Researcher: The target is the competence/damage-inducible protein CinA-like protein from Pseudomonadota.

Target sequence: MLVTDAQLQQLATRVAAALSARAWRLVTAESLTGGQIAKVCTDIPGSSAWFDRAFVTYSPQAKQEMLGLSSELLERAGIVSEAVAAAMASAALARSQAEVSIAVTGVAGPGGGSAQTPVGTLCCAWMDRDRLAEKQPPQVETCHFNGDRDQVRRQSVQYSLARLLDILA

Starting minibinder: MKLTKDEMFDKYAWPLAYVQAALGGVEVKTIDDMFDAIEKYAEEDPDESDVMYEYLEEMKEEYEE

Predicted structure:
Amino acid sequence: MLVTDAQLQQLATRVAAALSARAWRLVTAESLTGGQIAKVCTDIPGSSAWFDRAFVTYSPQAKQEMLGLSSELLERAGIVSEAVAAAMASAALARSQAEVSIAVTGVAGPGGGSAQTPVGTLCCAWMDRDRLAEKQPPQVETCHFNGDRDQVRRQSVQYSLARLLDILA
Amino acid sequence: MKLTKDEMFDKYAWPLAYVQAALGGVEVKTIDDMFDAIEKYAEEDPDESDVMYEYLEEMKEEYEE
């Protein structure tokens, strides 16, 4: 199923309204999506009121340098894992002014897949300061999408923002 | 029931990542490093110190030597 620019823009508009209603700002930590979550969010005029910043941690070294993730975590859990997504979401929140975070890591393809993390795998995490204060872990999910590299990335953006709307409801 | 070193790192991975990021990327290799990092953050941030001290108490109860 093709995810269109118009669908992503409509979704981001709904995210903007939900975040504004809470007076919350969003931070993102993106790997496979290359900054596309941030791009889709900031396409909305006035987004500086609810979008704080993005960390595009495309390489393992960038995850360590920008977000402080340990090499031990990356080695033990693998770069594409719920544990790494959760750590990315937590770290992004800590290094931002935002109240809620999204983190995404995965395999956009056409290469880079394995039996455990095939092409089309998304590991996504959401964290917020209320959950932190209550000692609740980040919410994490693993998804498997079909399609080429562009379609996998677009589905990842769509899923991460759609689930954020559910969390904010 | 007491947790091993590896189980502690698995269970507390996300709050540790938060603390490591907040402190500017401090290196944590041992359990002592983990306790030290969380305690340091708790001392430096009054708004989040209570939740961090609660983590430290839980970790002390769960870790075997």
């Amino acid at each position: 199923m093709l995810v269109t620019d118009a669908q992503l823009q409509q979704l981001a508009t709904r995210v903007a309204a939900a975040l504004s209603a809470r007076a919350w700002r969003l931070v993102t930590a993106e790997s496979l999506t290359g900054g596309q979550i941030a791009k889709v969010c900031t396409d909305i005029p006035g987004s500086s009121a609810w979008f704080d910043r993005a960390f595009v941690t495309y390489s393992p070294q960038a995850k360590q340098e920008m977000l402080g993730l340990s090499s031990e975590l990356l080695e033990r859990a693998g770069i594409v894992s719920e544990a790494v997504a959760a750590a990315m979401a937590s770290a992004a929140l800590a290094r931002s002014q935002a109240e809620v975070s999204i983190a995404v890591t995965g395999v956009a393809g056409p290469g880079g897949g394995s039996a455990q993390t095939p092409v089309g795998t998304l590991c996504c995490a959401w964290m917020d300061r209320d959950r932190l204060a209550e000692k609740q872990p980040p919410q994490v999910e693993t998804c498997h999408f079909n399609g080429d590299r562009d379609q996998v990335r677009r589905q990842s953006v769509q899923y991460s923002l759609a689930r954020l709307l559910d969390i904010l409801a | 029931m007491k947790l091993t070193k590896d189980e502690m790192f698995d269970k507390y991975a996300w709050p540790l990542a938060y603390v490591q990021a907040a402190l500017g990327g401090v290196e944590v290799k041992t359990i002592d490093d983990m306790f030290d990092a969380i305690e340091k953050y708790a001392e430096e941030d009054p708004d989040e110190s209570d939740v961090m001290y609660e983590y430290l108490e839980e970790m002390k109860e769960e870790y075997e030597e």

Modeller: All structures and binding changes here are predictions, not measurements.

Researcher: What does Y to L at binder position 18 do?

Modeller: Y18, on the binder's first helix, rests against target S90, L93, A94 and L132 and hydrogen-bonds to R129. Computed binding goes down sharply. Leucine loses L93 and the hydrogen bond, suggesting that tyrosine's reach and hydroxyl matter.

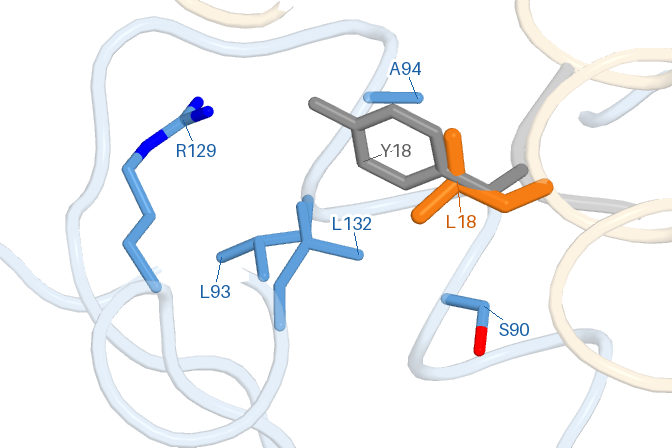
Y to L at position 18, with the old side chain gray, the new one orange, and target S90, L93, A94, R129 and L132 blue. Each close-up shows one of several predicted models, with close polar atoms joined by dashes; some don't hold up in repeat predictions, and the text doesn't count them.

Researcher: And G to N at position 24 with E to M at position 54?

Modeller: Loop residue G24 grazes target R95, while E54 on the third helix forms a salt bridge with target K135. The pair is computed to be unfavorable. Asparagine hydrogen-bonds to R95, and methionine merely leans on K135. Losing a polar partner for the lysine, or glycine's flexibility, could be responsible.

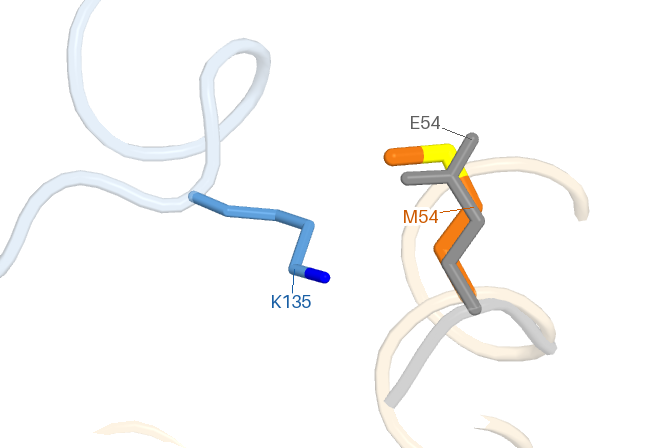
E to M at position 54, beside target K135.

Researcher: What about E to R at position 48 and E to I at position 58?

Modeller: E48 in a loop and E58 on the third helix form salt bridges with target R129 and K135, respectively. Computed binding goes down. Arginine only brushes target L132 and isoleucine makes no lasting contact, though binder W14 gains target A86. Removing acids near this basic patch may be costly.

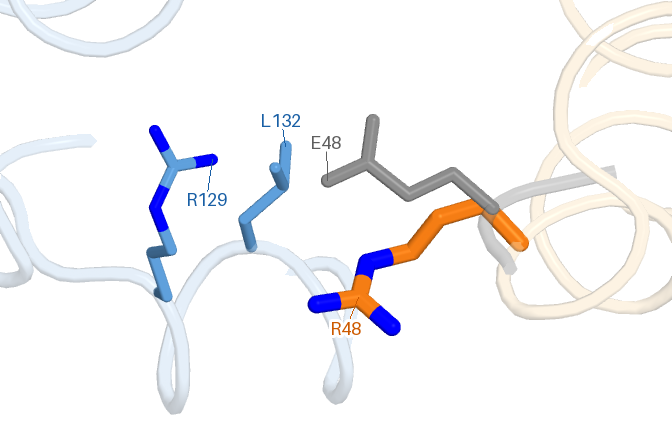
E to R at position 48, with target R129 and L132.

Researcher: How does Y to R at position 18 fare?

Modeller: Replacing the ring that lies between target S90 and L132 is predicted to be severely damaging. No reliable bound arrangement emerges. A positive charge probably suits neither the nonpolar surroundings nor target R129.

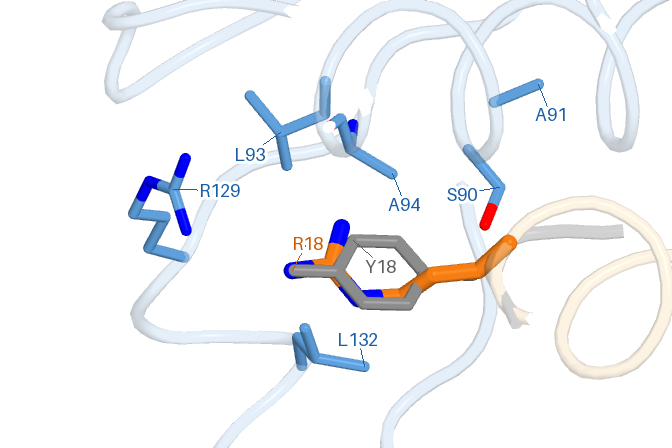
Y to R at position 18, with target S90, L93, R129 and L132.

Researcher: And K to E at position 5 with K to L at position 40?

Modeller: These lysines, on the first and second helices, have no persistent target contact. The variant is computed to be unfavorable, so the starting design remains the current lead. Neither replacement engages the target, leaving the result unexplained.

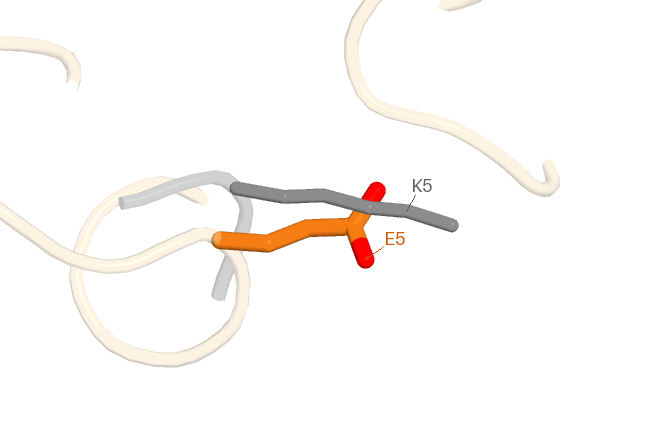
K to E at position 5, with no target residue near enough to draw.

Researcher: What of M to F at position 52 and Y to I at position 55?

Modeller: On the third helix, M52 lacks a steady partner and Y55 lies against target K135. Computed binding goes up, making this the current lead. F52 reaches target L132, and I55 keeps K135. Binder W14 gains a backbone hydrogen bond with target S90, while binder V51 leaves K135. The new nonpolar contact may help, but neither mutation is tested alone.

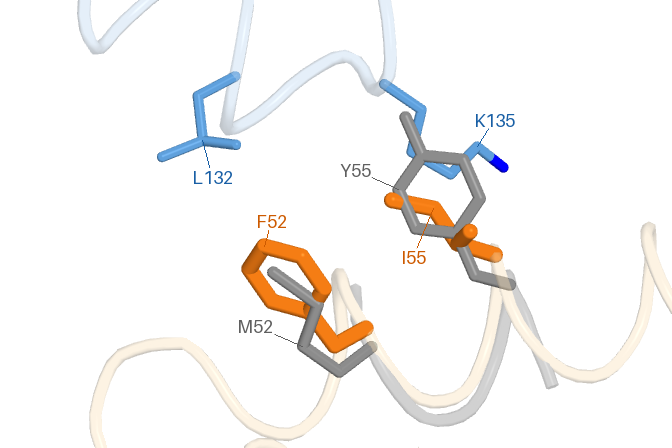
M to F at position 52 and Y to I at position 55, with target L132 and K135.

Researcher: Suppose we combine A to W at position 17, A to L at position 21, G to Y at position 24 and G to E at position 25?

Modeller: On the first helix, A17 meets target A87, and A21 meets target A91 and R95, with a backbone hydrogen bond to the latter. Both loop glycines skim R95. This is predicted to be highly damaging, and the binder cannot be placed with confidence. Larger side chains may crowd a close fit.

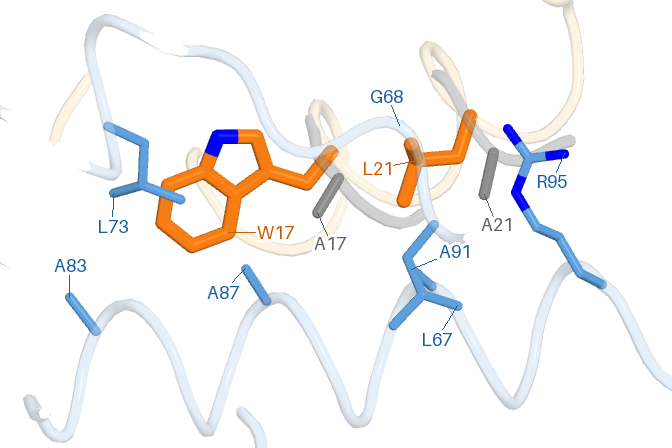
A to W at position 17 and A to L at position 21, with target L73, A87, A91 and R95.

Researcher: What about D to F at position 10, A to L at position 13 and I to L at position 55?

Modeller: On the first helix, D10 forms a salt bridge with target R76 and A13 grazes target L73. I55 sits against target K135. The set is predicted to be advantageous and becomes the current lead. F10 covers target R76 and A77, L13 meets target L73 and A83, and L55 retains K135. Binder F9 also settles against L73 and R76. Broader nonpolar contact plausibly outweighs the lost bridge.

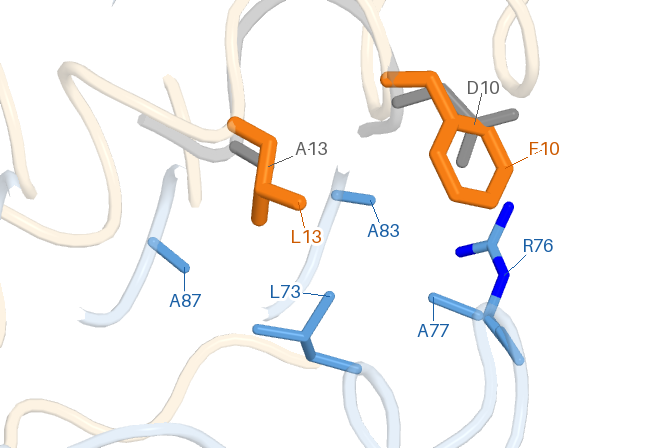
D to F at position 10 and A to L at position 13, with target L73, R76, A77 and A83.

Researcher: And Y to L at position 18 on this background?

Modeller: Tyrosine still touches target S90, L93, A94 and L132 and bonds to R129. Computed binding goes down. Leucine again gives up L93 and R129, which the changes elsewhere apparently cannot replace.

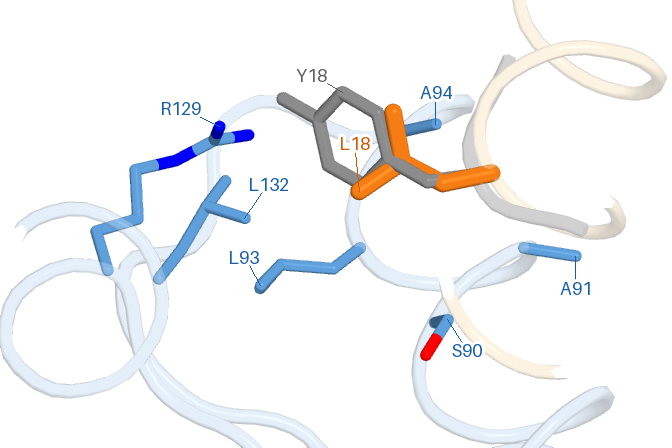
Y to L at position 18, with target S90, L93, A94, R129 and L132.

Researcher: What does A to G at position 17 do?

Modeller: Alanine's methyl group rests on target A87. Removing it is computed to be favorable, and the current lead takes the glycine. G17 only skims target L67, L69, A87 and A91, but binder L13, W14 and V28 gain target V84, A86 and L73, respectively. The helix may seat more closely, although binder E48 loses its bridge to target R129.

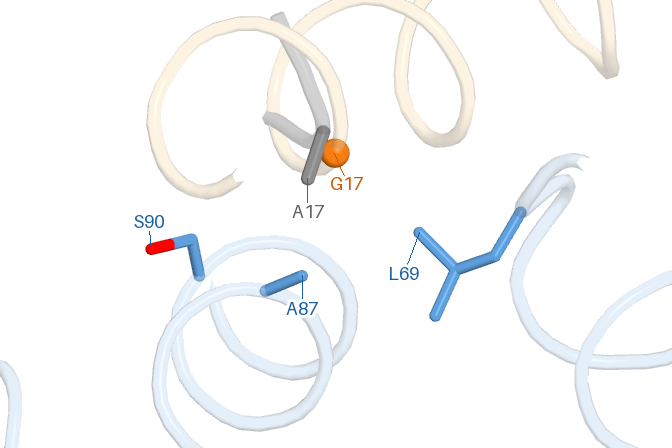
A to G at position 17, with target L69, A87 and S90.

Researcher: How about K to E at position 5 with D to N at position 45?

Modeller: Neither K5 nor loop residue D45 steadily touches the target. Computed binding goes down steeply. No trustworthy complex emerges, and the contacts offer no explanation.

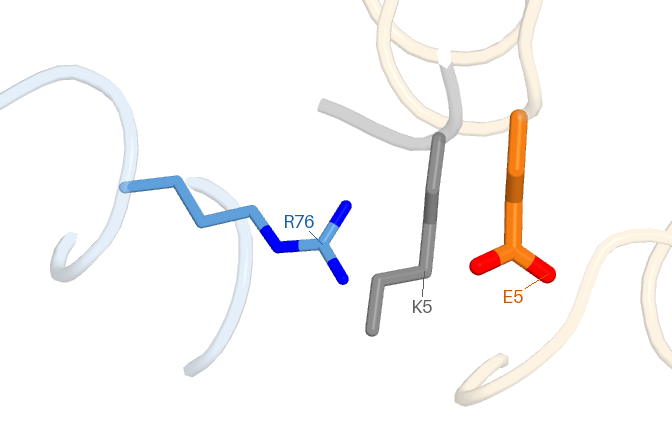
K to E at position 5, with target R76.

Researcher: And A to G at position 22?

Modeller: A22, on the first helix, lightly touches target A94. The mutation is predicted to be damaging. Glycine keeps that touch and binder Y18 picks up target L93, but binder F52 loses target L132. Glycine may loosen the helix here without improving the fit.

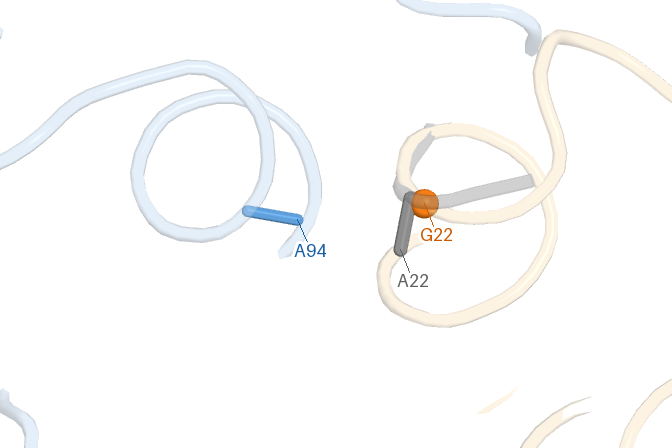
A to G at position 22, beside target A94.

Researcher: What happens with K to L at position 5, L to K at position 13, A to S at position 22 and L to F at position 55?

Modeller: K5 has no regular partner, while L13 nestles among target L73, A83, V84 and A87. A22 brushes target A94, and L55 contacts target K135. The variant is computed to be strongly unfavorable, with no dependable placement. Burying lysine in a nonpolar patch is a plausible cause, though it is not isolated.

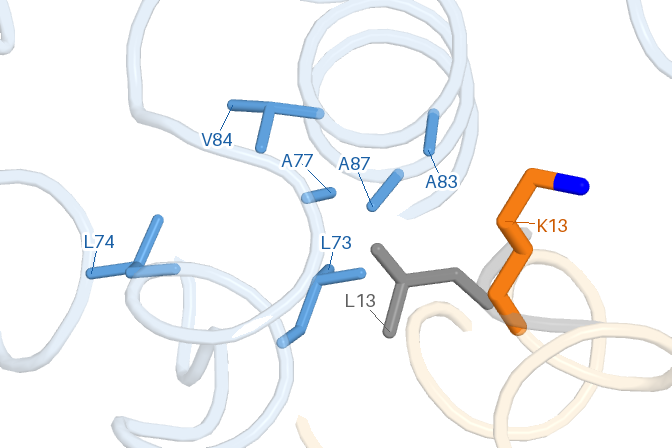
L to K at position 13, with target L73, A83, V84 and A87.

Researcher: And W to Q at position 14?

Modeller: W14, on the first helix, spans target A86, M127, L132 and the loop from K135 to P138, with a backbone hydrogen bond to S90. Computed binding goes down greatly, and the binder's position becomes uncertain. Glutamine probably cannot replace the broad ring against this largely nonpolar surface.

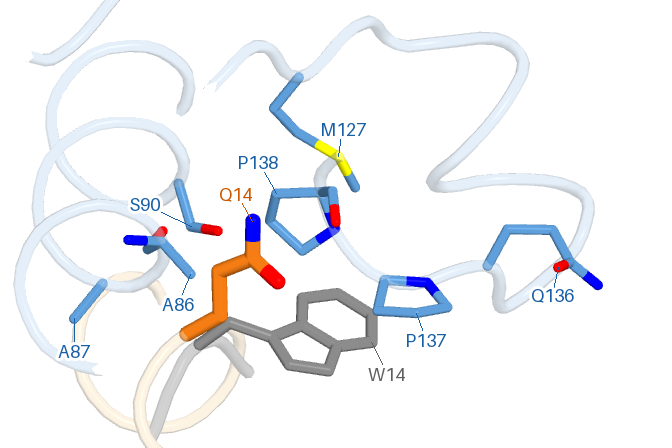
W to Q at position 14, laid onto the earlier design's pose, with target A86, M127, Q136, P137 and P138.

Researcher: What about K to E at position 5, L to A at position 13, D to E at position 32 and E to N at position 65?

Modeller: Of these, only L13 has steady contacts, with target L73, A83, V84 and A87. The combination is predicted to be advantageous and becomes the current lead. E5 lies against target R76 and forms a salt bridge, A13 keeps L73 and A83, and E32 and N65 stay unengaged.

Binder F9 trades L73 for target E72, binder F10 gains A83, and binder Q20 hydrogen-bonds to the backbone of target S70. Binder V28 and V51 lose target L73 and L132, respectively. The bridge may help, but E5 also appears in earlier unfavorable variants, so context probably matters.

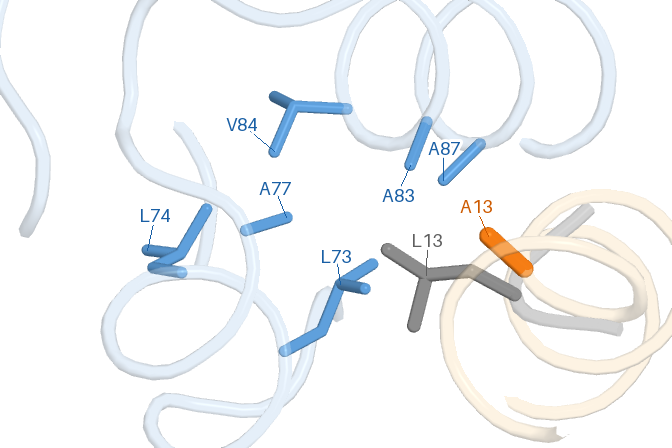
L to A at position 13, with target L73, A83, V84 and A87.

Researcher: How does E to Y at position 5 fare?

Modeller: Replacing the glutamate paired with target R76 is computed to be unfavorable. Tyrosine still touches R76 but lacks the charge, which likely matters here. Binder Q20 also loses its bond to target S70, although binder F9 regains target L73 and binder E48 again bridges to target R129.

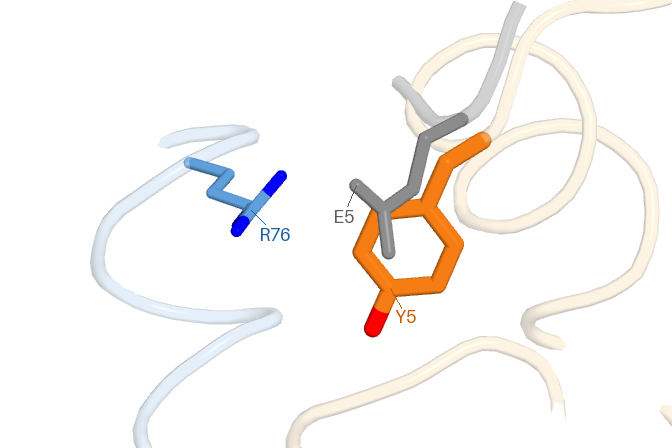
E to Y at position 5, beside target R76.

Researcher: And E to Q at position 54?

Modeller: E54 rests against target K135 in a salt bridge. The mutation is predicted to be tolerated, with essentially no change, and the current lead stays. Glutamine keeps the contact and hydrogen-bonds to K135, so a neutral polar partner seems sufficient.

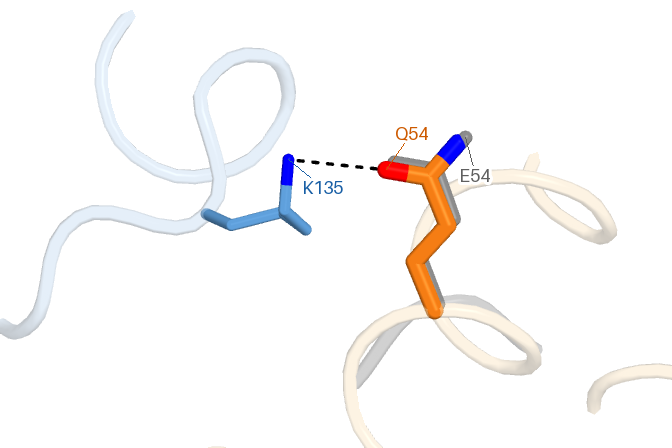
E to Q at position 54, beside target K135.

Researcher: Which design is best overall?

Modeller: The current lead, carrying E5, F10, G17, E32, F52, L55 and N65. Its computed binding is far better than the starting design's, and its interface is confidently predicted.

Final sequence: MKLTEDEMFFKYAWPLGYVQAALGGVEVKTIEDMFDAIEKYAEEDPDESDVFYELLEEMKEEYEN

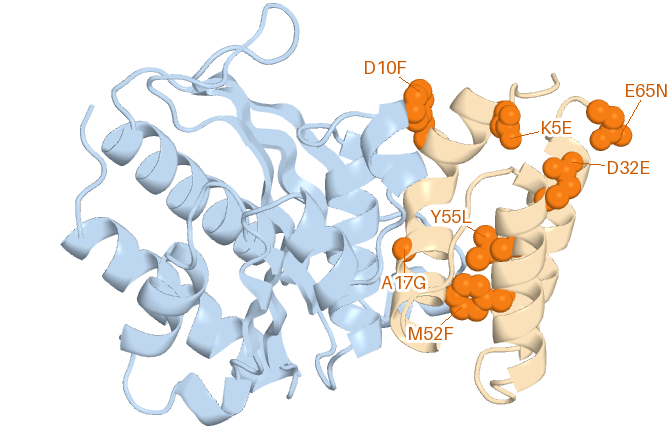
The final complex, with the target pale blue, the binder pale orange and side chains that differ from the start as orange spheres.

Researcher: What does this target want from a binder?

Modeller: The predictions favor a first helix anchored by W14, against target M127 and the loop around P137, and by Y18, reaching target L93 and R129. They favor glycine at position 17, with alanine retained at 21 and 22 and a nonpolar residue at 13. Around target R76, the preferred design combines acidic E5 and D6 with aromatic F9 and F10. Its third helix offers F52 to target L132, and a polar residue at 54 and aliphatic L55 to target K135. Several of these preferences rest on combined mutations.

The predictions argue against leucine or arginine at 18, glutamine at 14, glycine at 22 and tyrosine at 5. Less certainly, they disfavor bulk around 17 and 21, lysine at 13, and removing the acids at 48 and 58 together.